# Designing a minibinder for an Aeromicrobium YlxR family protein

Target sequence: MAVLRTCIGCRSRADKTTLVRLVATGGPSAWVVTPDERGSLPGRGAHLHPDPRCLEQARRRRAFGRALRVEGPLDTGPLDALAETWNSPE

Starting binder: QSLSRIERRLRRIASRYMSSVVNNFRRRRGSPDARRYFYRDIRNFEETLQILFRLYFRRRGIEMSPEMRRLINRALRKEARELRRRLLRIYSQ

In silico complex, binder last:
């Protein structure tokens, strides 16, 4: 049985296992968008395809703050680094 | 597959994230909270970078052998020392 979630980039529904769960860590004035590999980190989660196009779409829409329910500065730099793991050929 | 290729990839992953942390810290340099940001940013970097390294291994199918765990830990310590050095330079300006 598939559990579906919406990608905050392309807004398509997909099997949760094919998406990266993201949470906000840190705290007010310095939130960090952090991938949650094990699904164990507390807080509101958002889901994203491991695809640079979805990352870019979510950025353009400023979707991370709204989806994660945080206000103030939000560092999405970990997602740029995460993207290095998606498309680099071995 | 080679250890040197894996090490280069880990450095690249770290570099991409470190750039963001350094730039954000520089923008907050004059804040009365800059000292608190210094310690928090380093801690957040270490925790998040570990997650990113493990995700790289998982996505590439690289087995988490004792050797690979040591490589990751060494890379984490090295990158954390570099971040601390950069932030300290900014903080002391």
């Amino acid at each position: 049985m598939a559990v579906l979630r919406t990608c905050i980039g392309c807004r398509s529904r997909a099997d949760k296992t094919t998406l990266v769960r993201l949470v906000a860590t840190g705290g007010p004035s310095a939130w960090v968008v952090t991938p949650d590999e094990r699904g164990s980190l507390p807080g509101r989660g958002a889901h994203l395809h491991p695809d640079p196009r979805c990352l870019e779409q979510a950025r353009r829409r400023r979707a991370f703050g709204r989806a994660l329910r945080v206000e103030g500065p939000l560092d999405t730099g970990p997602l740029d680094a995460l993207a290095e793991t998606w498309n680099s050929p071995e | 597959q080679s250890l040197s290729r894996i090490e280069r990839r880990l450095r690249r992953i770290a570099s991409r994230y470190m750039s963001s942390v350094v730039n954000n810290f520089r923008r907050r340099r004059g804040s009365p909270d800059a000292r608190r940001y210094f310690y928090r940013d380093i801690r957040n970097f270490e925790e998040t970078l570990q997650i990113l390294f493990r995700l790289y291994f998982r996505r590439r199918g690289i087995e988490m052998s004792p050797e690979m765990r040591r490589l990751i830990n060494r890379a984490l310590r090295k990158e954390a020392r570099e971040l601390r050095r950069r932030l300290l330079r900014i903080y002391s300006q």

All structures here are predicted, and every binding outcome is computed from their interfaces rather than measured.

## 1. S20M + R60K

This mutant is far inferior to the starting binder by the score, and no reliable complex is modelled. Binder Ser20, in helix 1, originally hydrogen bonds to target Asp75, which methionine cannot do. That loss may matter more than replacing binder Arg60, in helix 2, which only grazes target Glu84, Asn87 and Ser88. The starting binder remains the template.

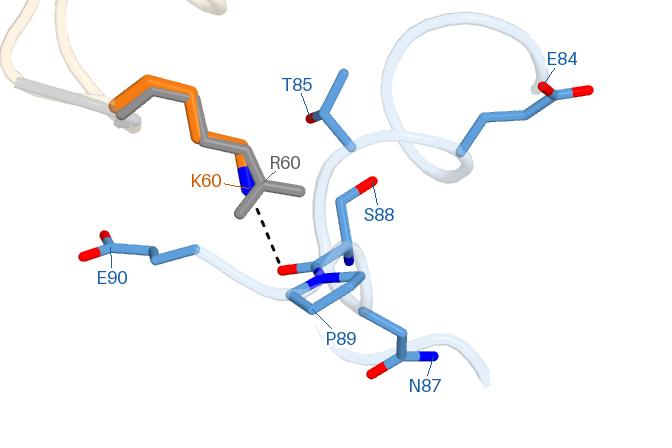
R60K near target Glu84, Asn87 and Ser88, with the old side chain gray, the new one orange and target residues blue. Only one of the repeated predictions is pictured each time, with dashes for its possible hydrogen bonds; only those that persist from model to model count as bonds in the text.

## 2. R40K + R60H

Predicted binding improves, and this mutant becomes the template. Binder His60 hydrogen bonds to the backbone of target Thr85 and Asn87 and rests against Asn87, Ser88 and Pro89. Its compact ring may fit this helix end better than arginine. Binder Lys40, in helix 2, trades the arginine's packing against target Ala30 for faint contacts. His60 is the likelier contributor, though neither mutation is tested alone.

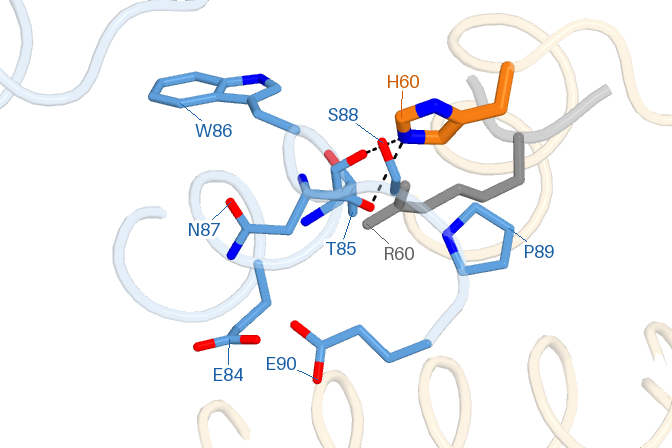
R60H beside target Thr85, Asn87, Ser88 and Pro89.

## 3. Q1M + N44Q

The pair outperforms the template in silico and is carried forward. In binder helix 2, Asn44 hardly reaches target Val32; the longer Gln44 lies against it and hydrogen bonds to target Thr25. At the binder's N-terminus, Met1 meets target Pro89, whereas glutamine has no lasting partner. Either added contact could account for the gain.

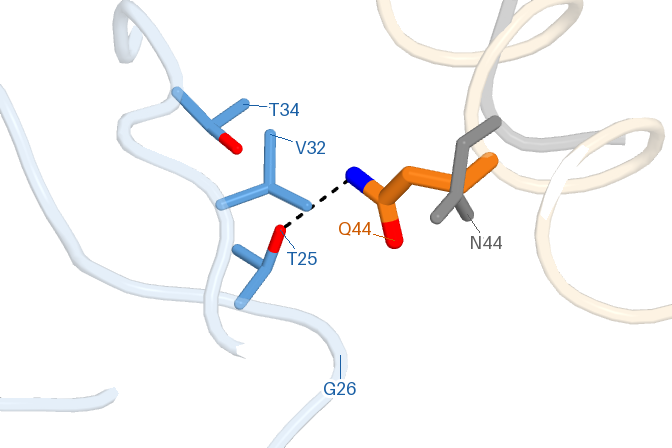
N44Q beside target Thr25 and Val32.

## 4. R5E + R12E + Y17F

Predicted affinity falls sharply, so the template stays. In binder helix 1, Arg5 contacts target Pro89 and Glu90, and Arg12 contacts target Glu84; neither glutamate keeps these partners. Binder Arg9 also loses its salt bridge to Glu84, while Phe17 preserves the tyrosine's contact with target Pro78. Reversing charges beside an acidic surface is a plausible cause.

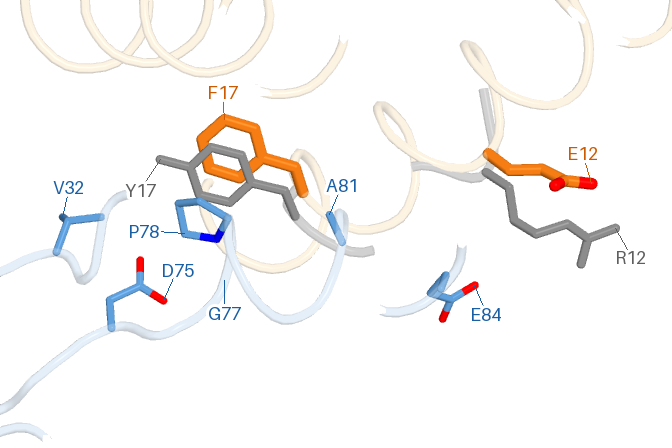
Y17F + R12E near target Pro78 and Glu84.

## 5. R9T + N24H + Q44M

This mutant underperforms in silico and is dropped. Binder Arg9, in helix 1, pairs with target Glu84 and bonds to the Ser88 backbone, but the short threonine only brushes target Pro89. Binder His24 touches target Asp75 without the asparagine's hydrogen bond, and Met44 gives up the bond to target Thr25. Polar contacts vanish at all three sites, so the cost may be shared.

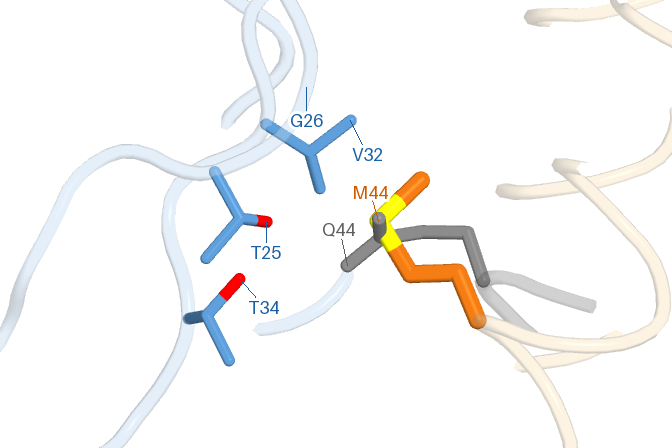
Q44M beside target Thr25 and Val32.

## 6. R16V + K40A

Predicted binding is essentially unchanged, and the template is kept. In binder helix 1, Val16 still lies against target Asp80, Ala81 and Glu84, though the arginine's salt bridge is gone. Binder Ala40 loses the lysine's hydrogen bond to the backbone of target Gly26. Both polar contacts appear dispensable.

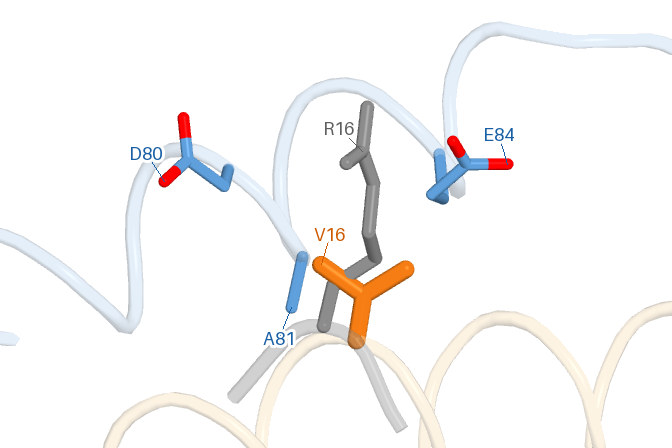
R16V facing target Asp80, Ala81 and Glu84.

## 7. R12H + R54Q + R59V

The mutant is markedly inferior by the score and is discarded. Binder His12 lets go of target Glu84. In binder helix 2, Gln54 leaves target Glu37, and Val59 merely skims target Thr85 where arginine reaches Trp86. Removing the like-charge pairing of binder Arg54 with target Arg38 evidently does not compensate for the lost reach and positive charge.

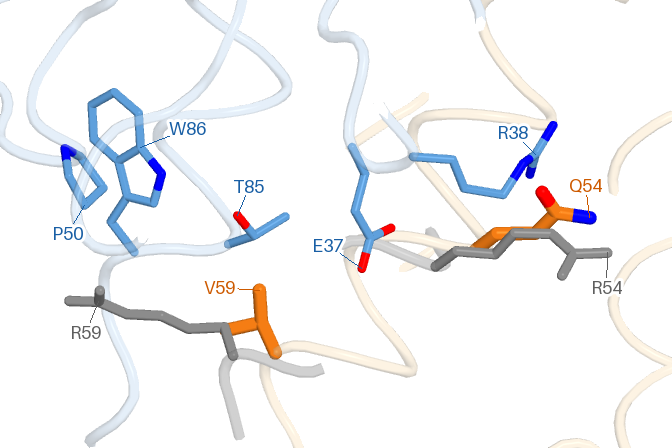
R59V + R54Q near target Glu37, Arg38, Thr85 and Trp86.

## 8. E47F + Y56F + S65D

Predicted affinity rises, making this the new template. In binder helix 2, Phe47 finds target Leu41, a nonpolar partner the glutamate leaves unused, and Phe56 keeps the tyrosine's contact with target Thr85. Binder loop position 65 stays off the interface. The new hydrophobic contact is an attractive explanation, but binder Arg9 also gains bonds to the backbone of target Glu84 and Asn87.

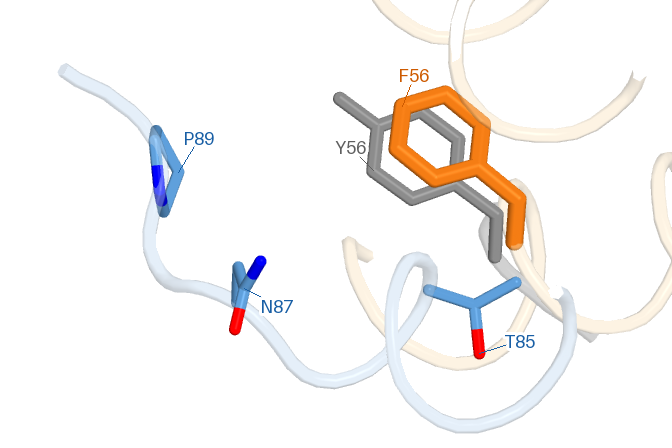
Y56F beside target Thr85, Asn87 and Pro89.

## 9. I13V + R58K

This pair is level with the template by the score and is not adopted. In binder helix 1, Val13 retains the isoleucine's contacts with target Glu84 and Thr85 and adds Ala81. In helix 2, Lys58 loses the arginine's salt bridge and backbone bond to target Glu37. Those bonds seem optional, unless the valine offsets their loss.

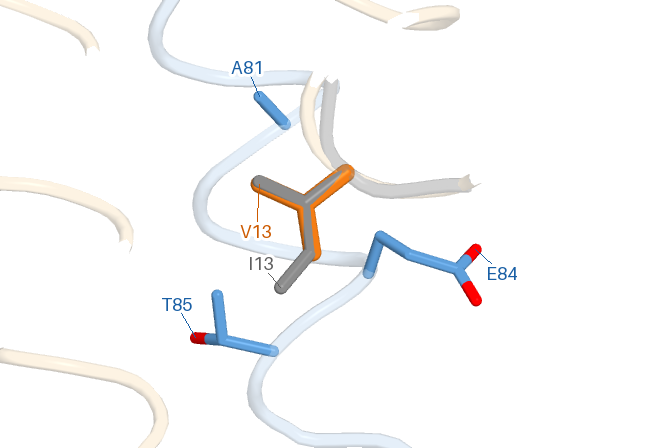
I13V facing target Ala81, Glu84 and Thr85.

## 10. R5E + K40Y

Predicted binding holds steady, as does the template. Binder Tyr40 lies against target Gly26 and Ala30, bonding to the backbone of Ala30 instead of Gly26. Binder Glu5 contacts target Pro89 and Glu90 more closely than the arginine, but brings like charges together. Its tolerance here points toward R12E in mutant 4, although the templates differ.

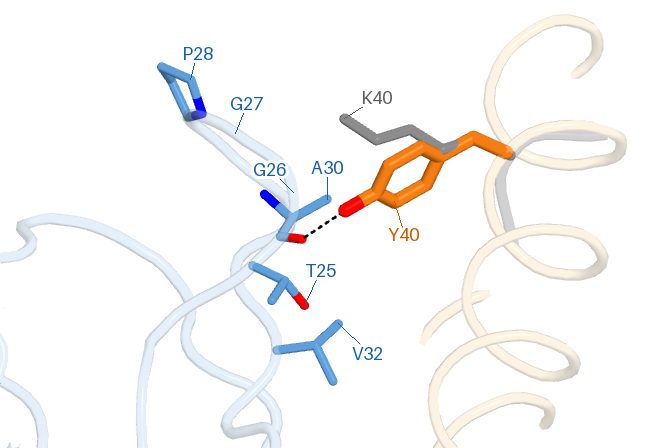
K40Y beside target Gly26 and Ala30.

## 11. L52K + L55G + F56M

Predicted binding is greatly reduced, with no dependable docked structure, and the mutant is dropped. In the template's helix 2, Leu52 covers target Ala81 and Leu82, Leu55 covers Pro35 and Glu37, and Phe56 covers Thr85. Lysine puts charge into this largely nonpolar patch, while glycine removes a side chain and may weaken the helix.

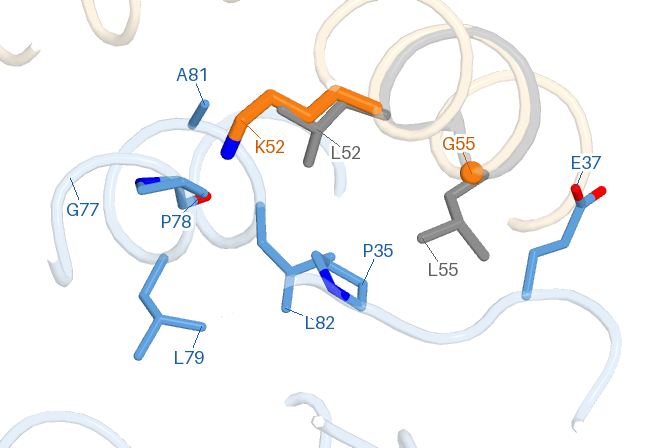
L52K + L55G overlaid on the template's pose, near target Pro35, Glu37, Ala81 and Leu82.

## 12. R5W + F47W + L52E

This mutant badly underperforms in silico, yields no trustworthy pose and is set aside. Binder Glu52 would place a carboxylate against target Ala81 and Leu82, echoing the charge problem in mutant 11. Binder Trp47 might also crowd target Leu41. Binder Arg5 has only a faint contact to lose, with target Glu90.

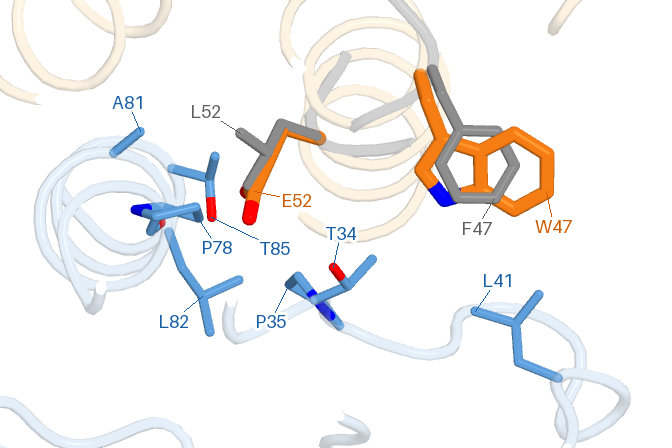
L52E + F47W overlaid on the template's pose, near target Leu41, Ala81 and Leu82.

## 13. R16M + I51S

Predicted affinity stays about the same, and the template stands. Binder Met16 lies along target Asp80, Ala81 and Glu84 without a salt bridge, again suggesting that this position needs no charge. In binder helix 2, Ser51 exchanges the isoleucine's packing against target Pro35 for a bond to its backbone. New contacts from binder Phe47 and Thr48 to target Thr34 may help compensate.

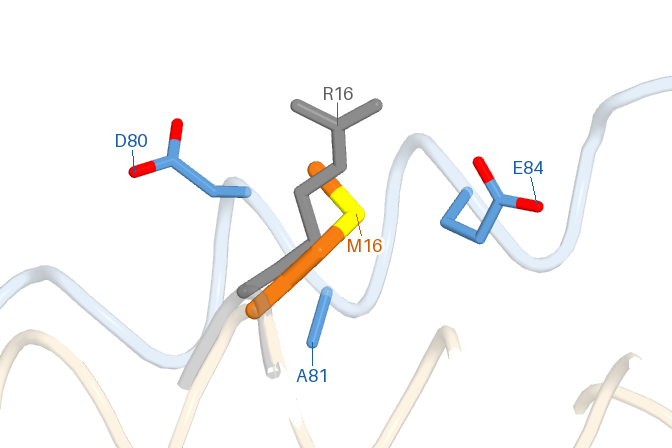
R16M facing target Asp80, Ala81 and Glu84.

## 14. R9N + R12Y

The pair is inferior by the score and is not kept. Binder Asn9 loses the arginine's bonds to target Glu84 and Asn87 and only grazes Pro89. Binder Tyr12 still meets Glu84, but with a hydrogen bond replacing a salt bridge. Together with mutant 5, this suggests that position 9 needs length and charge.

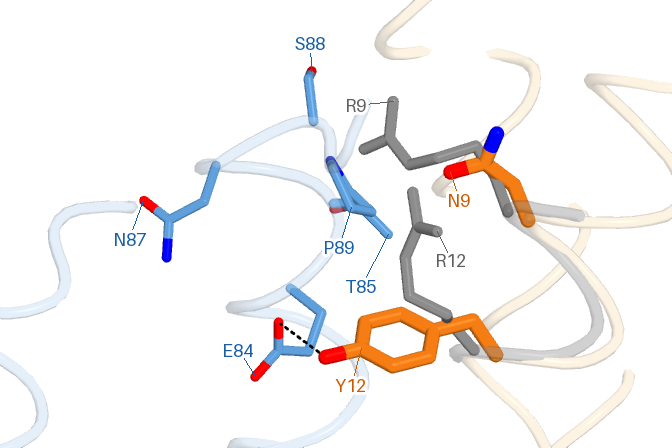
R9N + R12Y near target Glu84, Asn87 and Pro89.

## 15. L52Y + R58F + R59S

Predicted affinity falls steeply, leaving the template in place. Binder Tyr52 touches more of the target than leucine, adding Pro35, Thr85 and a backbone bond to Pro78. However, binder Phe58 abandons target Glu37, and Ser59 swaps contact with target Trp86 for a bond to the Thr85 backbone. The ring's bulk or the lost arginines could be responsible; the contacts cannot separate them.

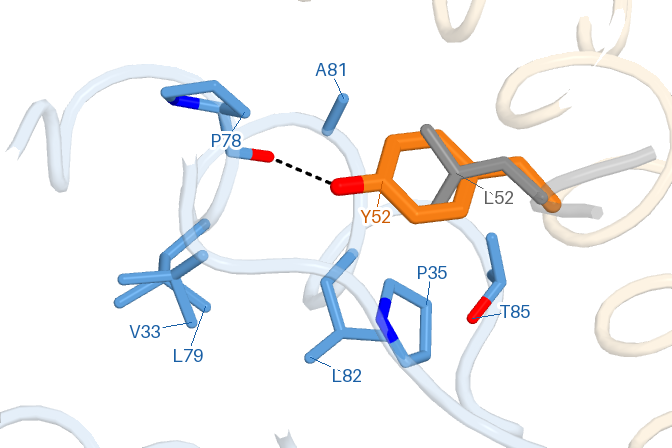
L52Y among target Pro35, Pro78, Ala81, Leu82 and Thr85.

## 16. Y37R + T48V

This mutant matches the template in silico and does not replace it. In binder helix 2, Val48 sits against target Pro78 just as the similarly shaped threonine does. Binder Arg37 loses the tyrosine's contact with target Ala30, while binder Arg28 gains a bond to the target Ser29 backbone, possibly balancing it.

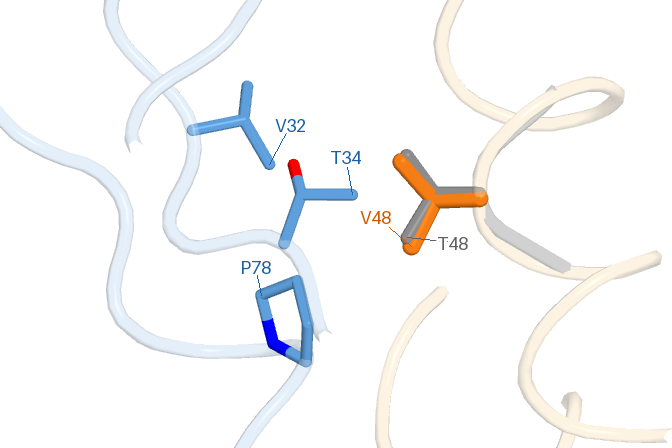
T48V near target Val32, Thr34 and Pro78.

## 17. Y17V + K40Y + F56S

Predicted binding is much reduced, no convincing complex emerges, and the template is retained. K40Y is tolerated in mutant 10, so suspicion falls on the other mutations. Each replaces a binder ring with a small side chain, probably leaving gaps where Tyr17 meets target Pro78 and Phe56 meets target Thr85.

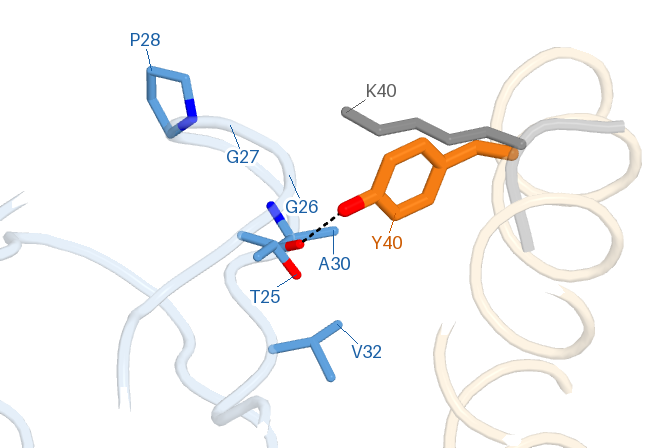
K40Y near target Thr25, Gly26 and Ala30.

## 18. R12H + Y17H + K40R

The mutant underperforms in silico and is rejected. Binder His12 only skims target Glu84, and the salt bridges from both Arg12 and Arg9 disappear. Binder His17 still touches target Pro78, but nearby Ser20 loses its bond to target Asp75. Binder Arg40 adds a backbone bond to target Ala30, which apparently cannot offset the losses along helix 1.

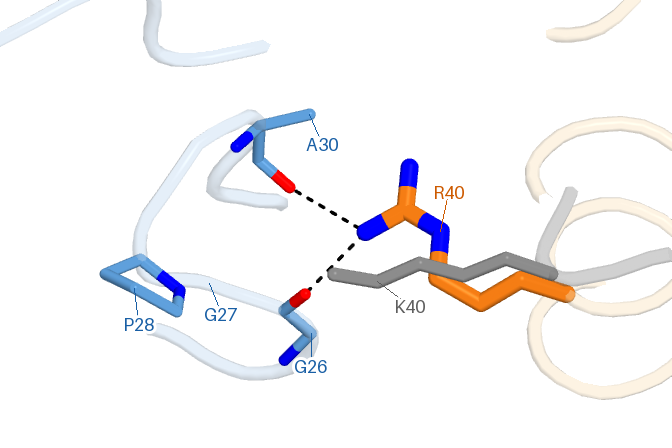
R40 replacing lysine (K40R) beside target Gly26 and Ala30.

## 19. L55H + R58Y

This pair is far inferior by the score, and the binder shifts on the target. Binder His55 loses the leucine's contacts with target Pro35 and Glu37, Tyr58 loses Glu37, and Arg9 and Arg12 loosen their hold on target Glu84. Since mutant 9 tolerates losing the Arg58 contacts, replacing Leu55 is the likelier cause, though a bulky ring at 58 may contribute.

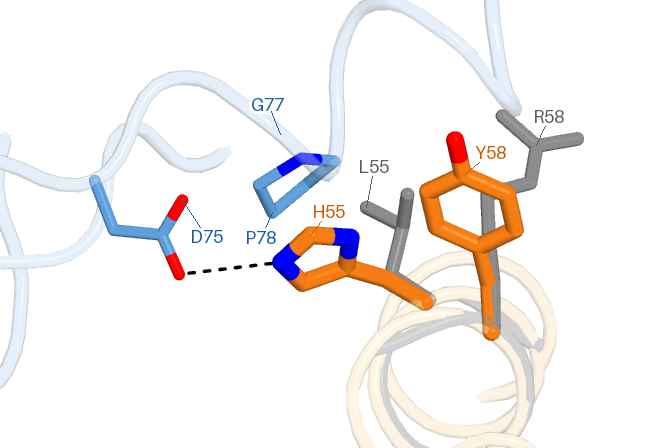
L55H + R58Y with the old binder overlaid on the new pose, showing target Asp75, Gly77 and Pro78.

## Final design and what the target wants

Mutant 8 is the best design, combining Q1M + R40K + N44Q + E47F + Y56F + R60H + S65D. It is far superior to the starting binder by the score, with a confidently modelled interface.

Final sequence: MSLSRIERRLRRIASRYMSSVVNNFRRRRGSPDARRYFYKDIRQFEFTLQILFRLFFRRHGIEMDPEMRRLINRALRKEARELRRRLLRIYSQ

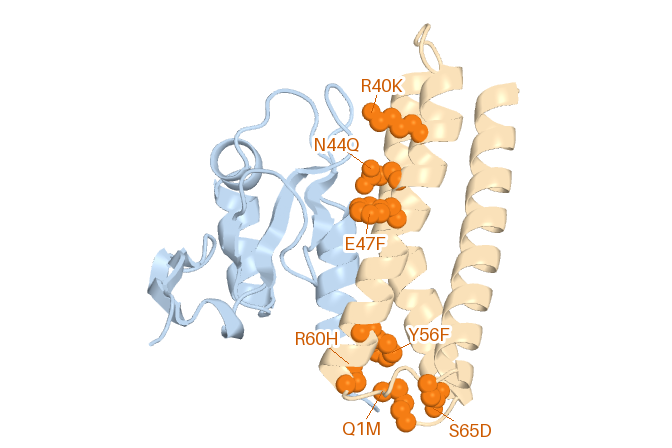
The final complex, with the target pale blue, the binder pale orange and side chains that differ from the start as orange spheres.

Because mutations always come in groups, preferences at individual positions are inferred. The predictions favor a nonpolar center: binder Leu52 and Leu55 over target Pro35, Ala81 and Leu82, with aromatic rings at binder positions 17, 47 and 56 against target Pro78, Leu41 and Thr85.

Around it, they favor arginines at binder positions 9 and 12 for target Glu84, and a long side chain at 59 for target Trp86. Hydrogen-bonding side chains suit the edges: binder Ser20 and Asn24 for target Asp75, Gln44 for target Thr25, and His60 for the backbone of target Thr85 and Asn87. Binder positions 5, 13, 16, 37, 40, 48 and 51 accept some substitutions, and 58 accepts lysine.

The predictions argue against charge at binder position 52, replacing Leu55 with glycine or histidine, shrinking the rings at 17 and 56, and removing the arginines at 9 and 12.